Designing a minibinder against BTB/POZ domain-containing protein 19-like

The target is BTB/POZ domain-containing protein 19-like from Gigaspora margarita, possibly a single domain of it: MYCIHLFTYSSFLLTKMNNEPIQKFLNLPESSKDYDVKIKVGEKSNIKEFKVHYKILTAKSDYFKAALSSRWARRENGFIIFDKPNISPPVFEVLIKYIYTGTFSNNNEVSLFDIFNAADEIGLFEICQQVKKLLRNEALGYFRQVILNLDLSTSTSTL

The starting binder, and first parent sequence, is: MSRSQRFLKRRLRRFFAIFLEILEAIEEAGGDIERAEKAFEENIDDFIDELFEALIEDRRRRRR

Predicted complex (target, then binder):
């Protein structure tokens, strides 16, 4: 009983943290033609380029403010070029949607763990707090389910 | 499974071992489910903070 519950709960949390990325936000292209930054994320066969705006990124992220305003920032044909291979495209889609809209949603079931890691690195504090709240609510929900499924209420003890 | 996930899984096992002992004691006592839930709620925020601090520390250690 304990091993099954512990294993099931661990698997539930790991599944939520490692959900396969959903590509629904890939069809939200930059509708504006005045982008001035190209951010390349991911590694090897999972690389994606995002065409984004300097002012928007730097307003929301002190990390991007420092990285993109540096005199050492790589520039090509009037664009700032920035590589972030340690962040996967699905994770970056969540972050960029937040930067542009102010709304955090994990509708594509990307790992909350990976989202937290990337958000912490690029200084998106609100996302970090919301990920903690989401994990808290999931853990409480699962804990209640485990408690209700245990035969504790069938104990007939009266004080 | 990544090294960070394995590290976090180990910490999760510690946390749940404590709560399983609490649940077992409650079951043996004919327990108060509401009290068990409240104890879990009071500890979960600290556990989640510890979990993510360990994640950040593990990431920084690997990047050195």
């Amino acid at each position: 009983m304990y091993c099954i519950h512990l294993f099931t709960y661990s698997s539930f949390l790991l599944t939520k943290m490692n959900n396969e990325p959903i590509q629904k936000f890939l069809n939200l292209p930059e509708s504006s033609k005045d982008y001035d930054v190209k951010i390349k994320v991911g590694e090897k066969s999972n690389i994606k380029e995002f065409k984004v705006h300097y002012k928007i990124l730097t307003a929301k992220s002190d990390y991007f403010k420092a990285a993109l305003s540096s005199r050492w920032a790589r520039r090509e044909n009037g664009f700032i070029i920035f590589d972030k291979p340690n962040i996967s495209p699905p994770v970056f889609e969540v972050l960029i949607k937040y930067i542009y809209t102010g709304t955090f949603s994990n509708n594509n079931e990307v790992s909350l763990f990976d989202i937290f890691n990337a958000a912490d690195e690029i200084g998106l504090f609100e996302i970090c707090q919301q990920v903690k709240k989401l994990l808290r609510n999931e853990a409480l929900g699962y804990f209640r389910q485990v408690i209700l499924n245990l035969d504790l209420s069938t104990s007939t003890s009266t004080l | 499974m990544s090294r960070s996930q394995r590290f976090l899984k180990r910490r999760l096992r510690r946390f749940f071992a404590i709560f399983l002992e609490i649940l077992e004691a409650i079951e043996e006592a004919g327990g108060d489910i509401e009290r068990a839930e409240k104890a879990f709620e009071e500890n979960i925020d600290d556990f989640i903070d510890e979990l993510f601090e360990a994640l950040i520390e593990d990431r920084r250690r690997r990047r050195r």

All structures and rankings here come from computed predictions, not from measurements of binding.

1. The first candidate combines F16W in binder helix 1 with A36L and F40Y in helix 2. F16 has no lasting target contact, A36 grazes target F143 and I147, and F40 rests on target A139, L140 and F143. It ranks worse than the parent sequence and has no reliable binding pose. Larger side chains may crowd this hydrophobic patch, though no single substitution can be blamed.

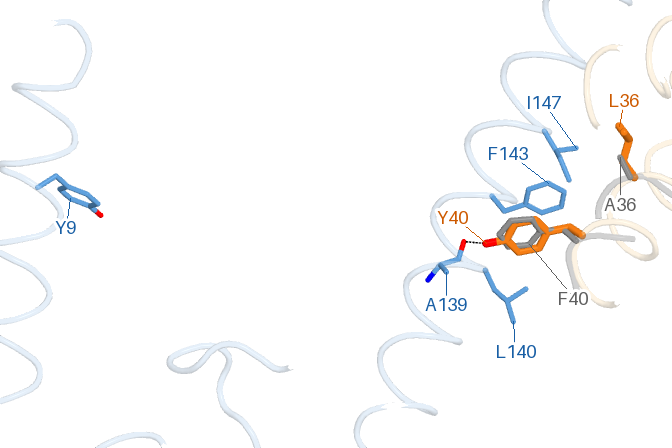
Binder F40Y and A36L near target Y9, A139, L140, F143 and I147, with old side chains gray, new ones orange and target residues blue. Each close-up shows one of several predicted models, with close polar atoms joined by dashes; the text goes by what most predictions agree on, which may be fewer bonds.

2. E27W replaces a helix 1 glutamate that lies against target L152. The ranking is essentially unchanged, so the parent sequence stays. The tryptophan finds no lasting partner, and binder L55 loses contact with target N117. Extra bulk apparently offers little unless it meets the target.

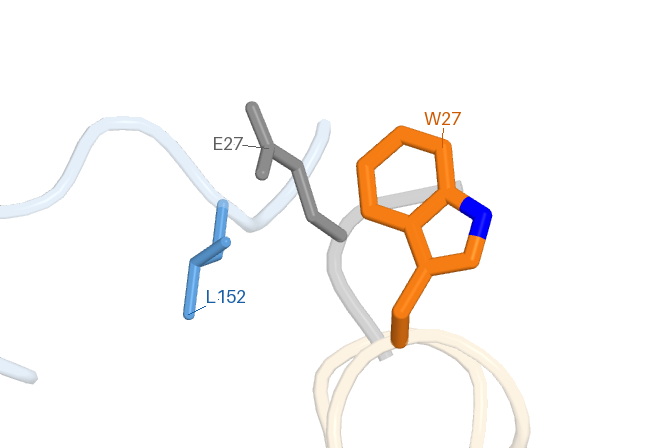
Binder E27W with target L152.

3. I22A shortens a helix 1 residue that makes no consistent target contact. This candidate ranks better and becomes the parent sequence. A22 now touches target F143, while binder F19 gains target Y142 and binder I26 gains target I147. The smaller side chain probably lets helix 1 settle closer.

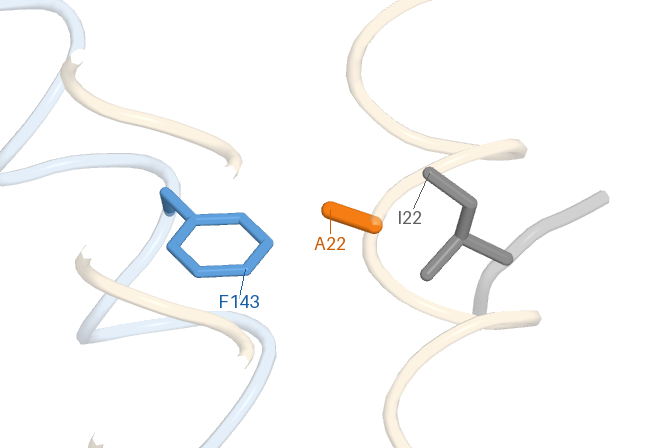
Binder I22A with target F143.

4. F7I and F16Y alter helix 1 residues that do not regularly reach the target. The pair scores above the parent sequence and is carried forward. I7 remains uninvolved and Y16 only brushes target M1, so the contacts do not explain the gain.

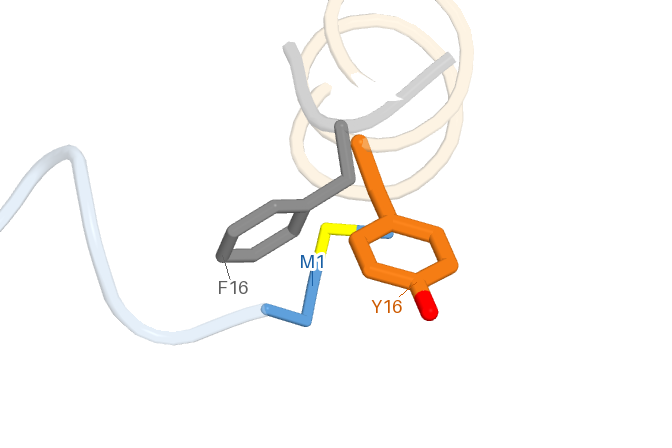
Binder F16Y with target M1.

5. I48L and A54H both fall in helix 2, where I48 nestles against target K132, L135 and R136 and A54 has no regular partner. The candidate ranks far worse, with no dependable pose, and is dropped. Isoleucine's branching may suit that site, but the histidine could equally be responsible.

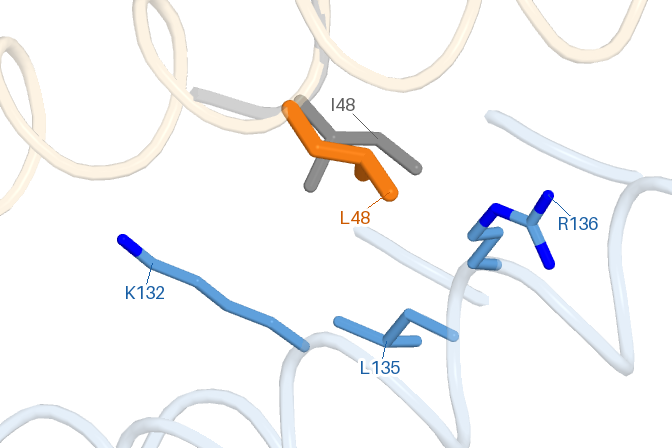
Binder I48L with target K132, L135 and R136.

6. L20E puts a charge on helix 1, replacing a leucine that does not engage the target. It scores level with the parent sequence and is not kept. E20 also finds no partner, and binder D45 stops nestling against target R136. In this pose, position 20 seems to matter little.

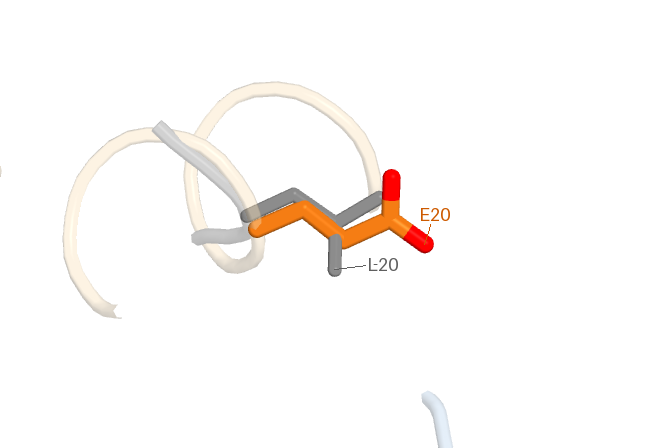
Binder L20E, with no target residue close enough to draw.

7. F40V and F52Y change aromatic residues on helix 2. F40 covers target A139, L140 and F143, while F52 sits among target F113, F116, V131, K132 and L135. The result scores far below the parent sequence and cannot be placed reliably. Valine may leave a gap, or tyrosine may bury a hydroxyl without a hydrogen-bond partner.

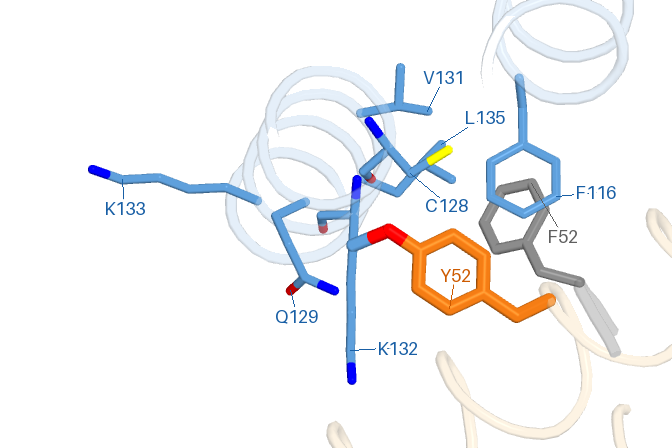
Binder F52Y with target residues including F116, V131, K132 and L135.

8. Next come A36K and R59N in helix 2. A36 skims target F143; R59 hydrogen-bonds to the backbone of target N117, forms a salt bridge with D120 and touches E121. Together they are predicted to diminish binding sharply, and no credible pose emerges. Asparagine lacks arginine's reach and charge, while lysine may fit poorly beside a hydrophobic surface.

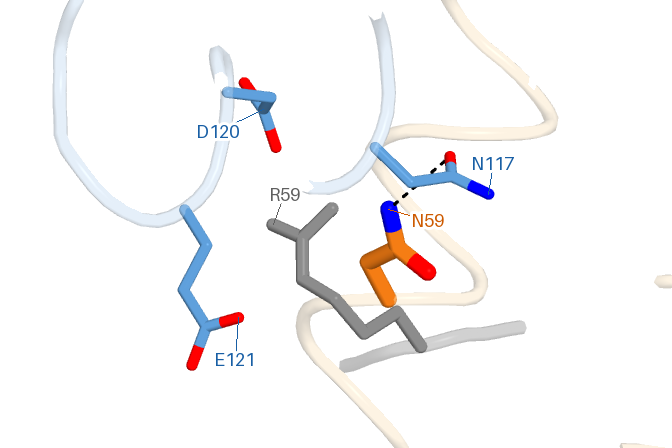
Binder R59N with target N117, D120 and E121.

9. K9E joins L20E on helix 1, where neither original residue holds a target contact. The ranking hardly moves, and the parent sequence stands. E9 and E20 graze target L14 and L6, respectively. Binder Y16 gains a hydrogen bond to target S10, but binder L8 leaves target F113, so gains and losses may cancel.

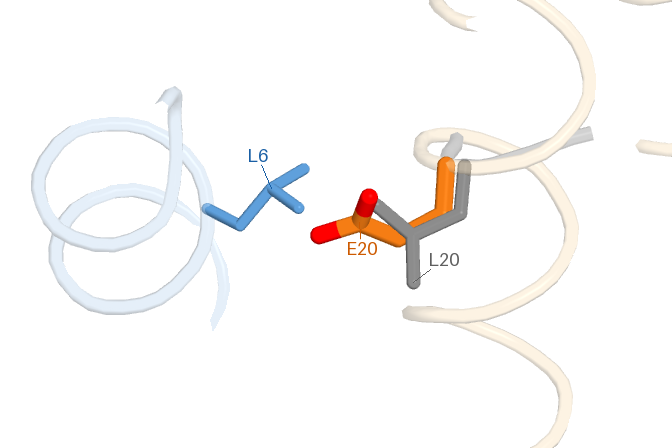
Binder L20E with target L6, the old binder overlaid on the new pose.

10. This candidate pairs E27F in helix 1 with F40I in helix 2. E27 now lacks a regular partner, and F40 contacts target A139, L140 and F143. It is predicted to boost binding and becomes the parent sequence. The pose shifts: F27 lies on target I147, L150 and D151, I40 keeps F143, and binder Y16 reaches target A139, Y142 and F143. The contacts gained in candidate 3 disappear. Since tryptophan at 27 did not help earlier, the benefit may depend on both substitutions reseating the helices.

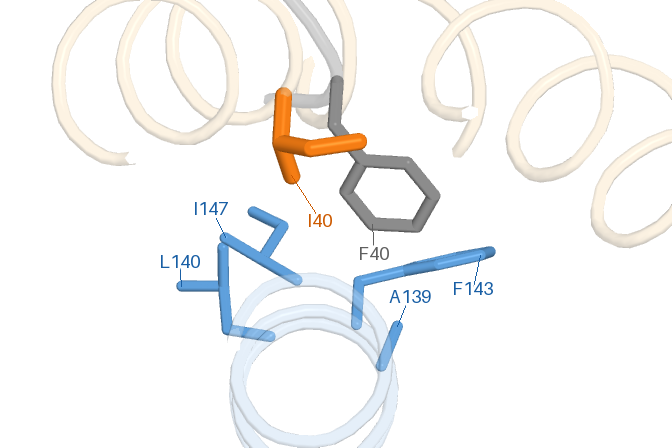
Binder F40I with target A139, L140, F143 and I147.

11. Q5R replaces a helix 1 glutamine hydrogen-bonded to target S111, and I33A trims a helix 2 residue resting on target I147 and D151. The candidate ranks about the same and is set aside. R5 forms a salt bridge with target D114, while A33 retains only slight contact. Binder L20 and L23 gain target V146, but these rearrangements bring no evident net benefit.

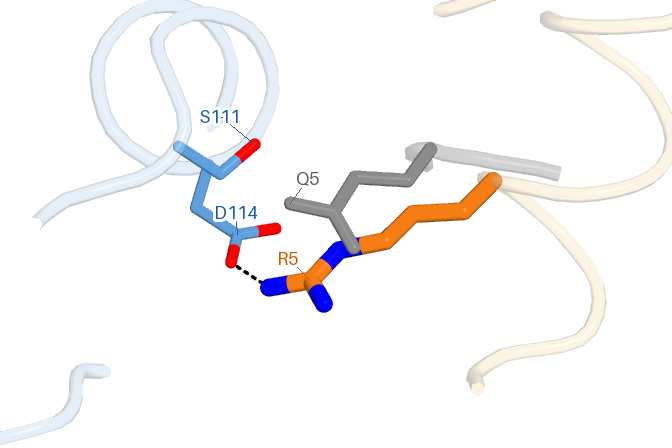
Binder Q5R with target S111 and D114.

12. F19Y alters a helix 1 contact with target F143, and E37P a helix 2 contact with target I147. The candidate falls far below the parent sequence, with no trustworthy pose. Proline tends to disrupt helices and is a plausible cause, although the added hydroxyl at 19 may also cost something.

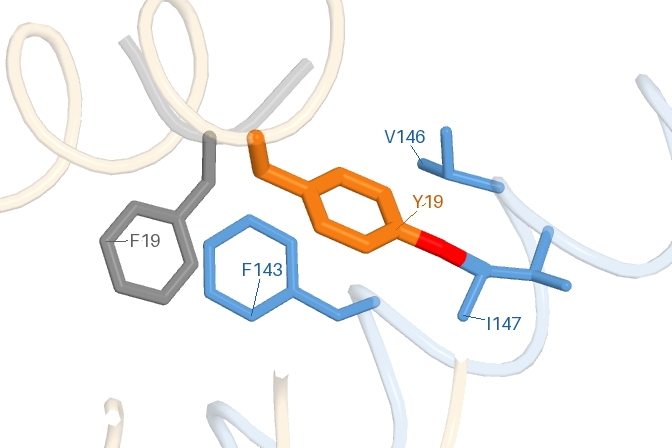
Binder F19Y with target F143, V146 and I147.

13. I44M accompanies F52Y in helix 2. I44 leans on target R136, and F52 fills the pocket formed by target F113, F116, V131, K132 and L135. This combination ranks far worse and yields no convincing pose. F52Y is shared with candidate 7, which suggests that the pocket rejects a hydroxyl, though the substitution is never tested alone.

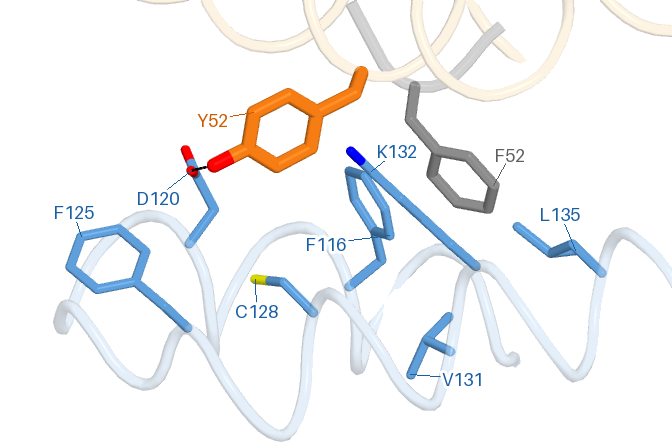
Binder F52Y with target residues including F116, V131, K132 and L135.

14. S4I, F19M and L20E all lie in helix 1. S4 touches target F113, F19 rests on target F143, and L20 brushes F143 and V146. The candidate scores far above the parent sequence and replaces it. I4 has no lasting contact, M19 keeps F143, and E20 hydrogen-bonds to target Y142 while lying against V146. Binder K9, L23 and I40 gain target F113, V146 and I147, respectively. Flexible methionine may ease the fit, and the shifted pose may give E20 a partner it lacked earlier, but the credit cannot be divided.

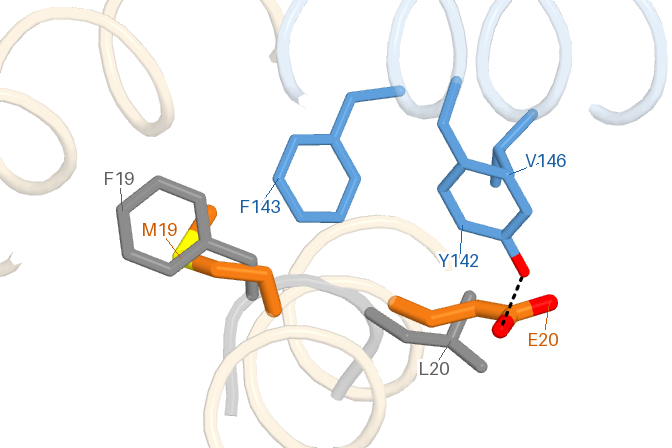
Binder L20E and F19M with target Y142, F143 and V146.

15. D45F and R59T replace charged residues in helix 2. D45 forms a salt bridge with target R136; R59 forms one with target D120, hydrogen-bonds to N117 and touches E121. Predicted binding diminishes greatly, and the pose becomes unreliable. Neither replacement can form those salt bridges, which probably help hold the helix in register.

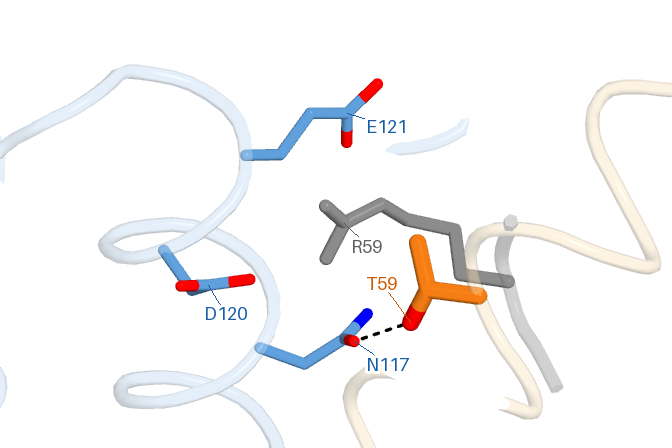
Binder R59T with target N117, D120 and E121.

16. I44L changes the branching of a helix 2 residue lying on target R136 and L140. It ties with the parent sequence and is not adopted. L44 keeps both contacts and adds target A139, suggesting that this site accepts either aliphatic shape.

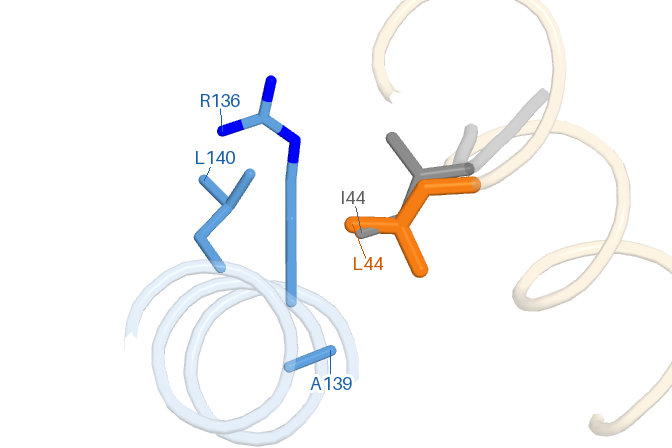
Binder I44L with target R136, A139 and L140.

17. Q5R is now paired with L23A in helix 1. Q5 touches target F113 and hydrogen-bonds to D114, while L23 meets target F143, V146 and I147. The ranking holds steady, so the parent sequence remains. R5 keeps F113 and forms a salt bridge with D114, and A23 merely grazes target I147 and L150. Either both changes are minor or they offset each other.

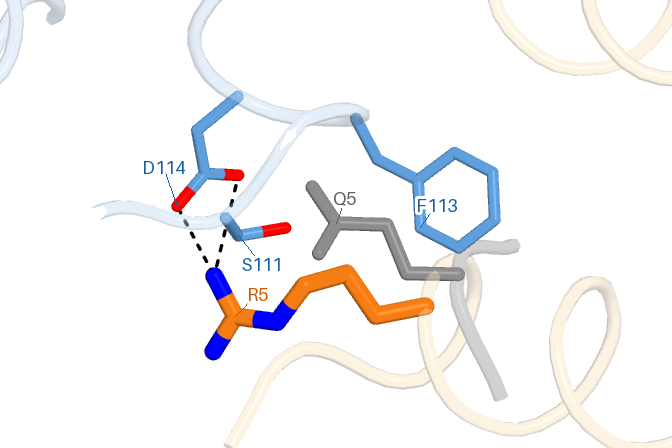
Binder Q5R with target S111, F113 and D114.

18. L8T changes a helix 1 contact with target F113, and I48W enlarges the helix 2 residue against target K132, L135 and R136. The candidate ranks far worse, without a dependable pose. Threonine offers less hydrophobic surface, and tryptophan may not fit. Together with candidate 5, this hints that position 48 is sensitive to shape.

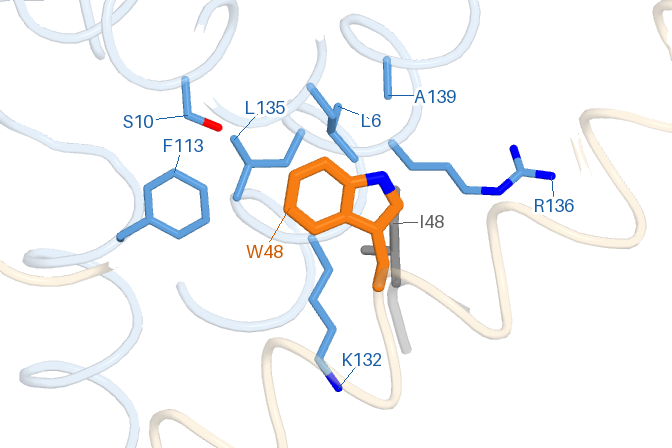
Binder I48W with target residues including F113, K132, L135 and R136.

19. I33A alone shortens the helix 2 residue on target I147 and D151. It scores about the same as the parent sequence and is not retained. A33 only skims those residues, binder E37 gains a salt bridge with target R144, and binder R63 loses one with target E121. Bulk at 33 appears dispensable.

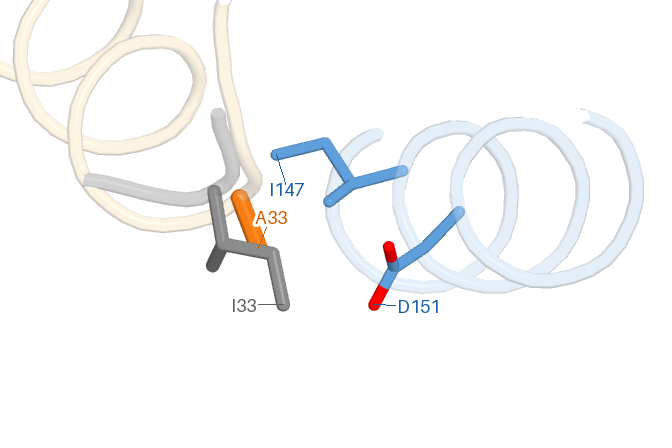
Binder I33A with target I147 and D151.

The best design is candidate 14, which ranks far better than the start and has a confidently predicted interface. It carries S4I, F7I, F16Y, F19M, L20E, I22A, E27F and F40I.

Its sequence is: MSRIQRILKRRLRRFYAIMEEALEAIFEAGGDIERAEKAIEENIDDFIDELFEALIEDRRRRRR

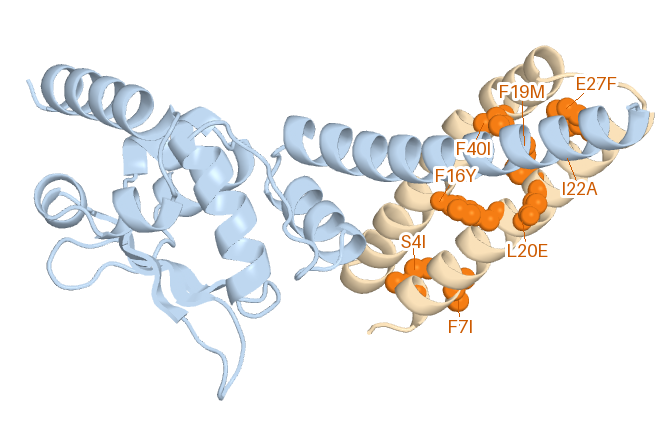
The final complex, with the target pale blue, the binder pale orange and side chains that differ from the start shown as orange spheres.

The predictions favor a binder that covers two hydrophobic areas of the target's helices. Around target F113, F116 and L135, they favor binder F52 and I48, supported by L8, L55 and I56. Around target F143, V146 and I147, they favor aromatic Y16 and F27 with the moderately sized M19 and I40. Alanine at binder 22 helps in the early pose, while positions 5, 23, 33 and 44 tolerate the changes that yield a pose.

At the polar edges, the favored design pairs binder R59 with target N117 and D120, binder D45 with target R136, binder D49 with target K132, and binder E20 with target Y142. The predictions argue against tyrosine at binder 52, reshaping 48, shortening 59, enlarging 36 and placing proline within helix 2, although each of these warnings comes from combined substitutions.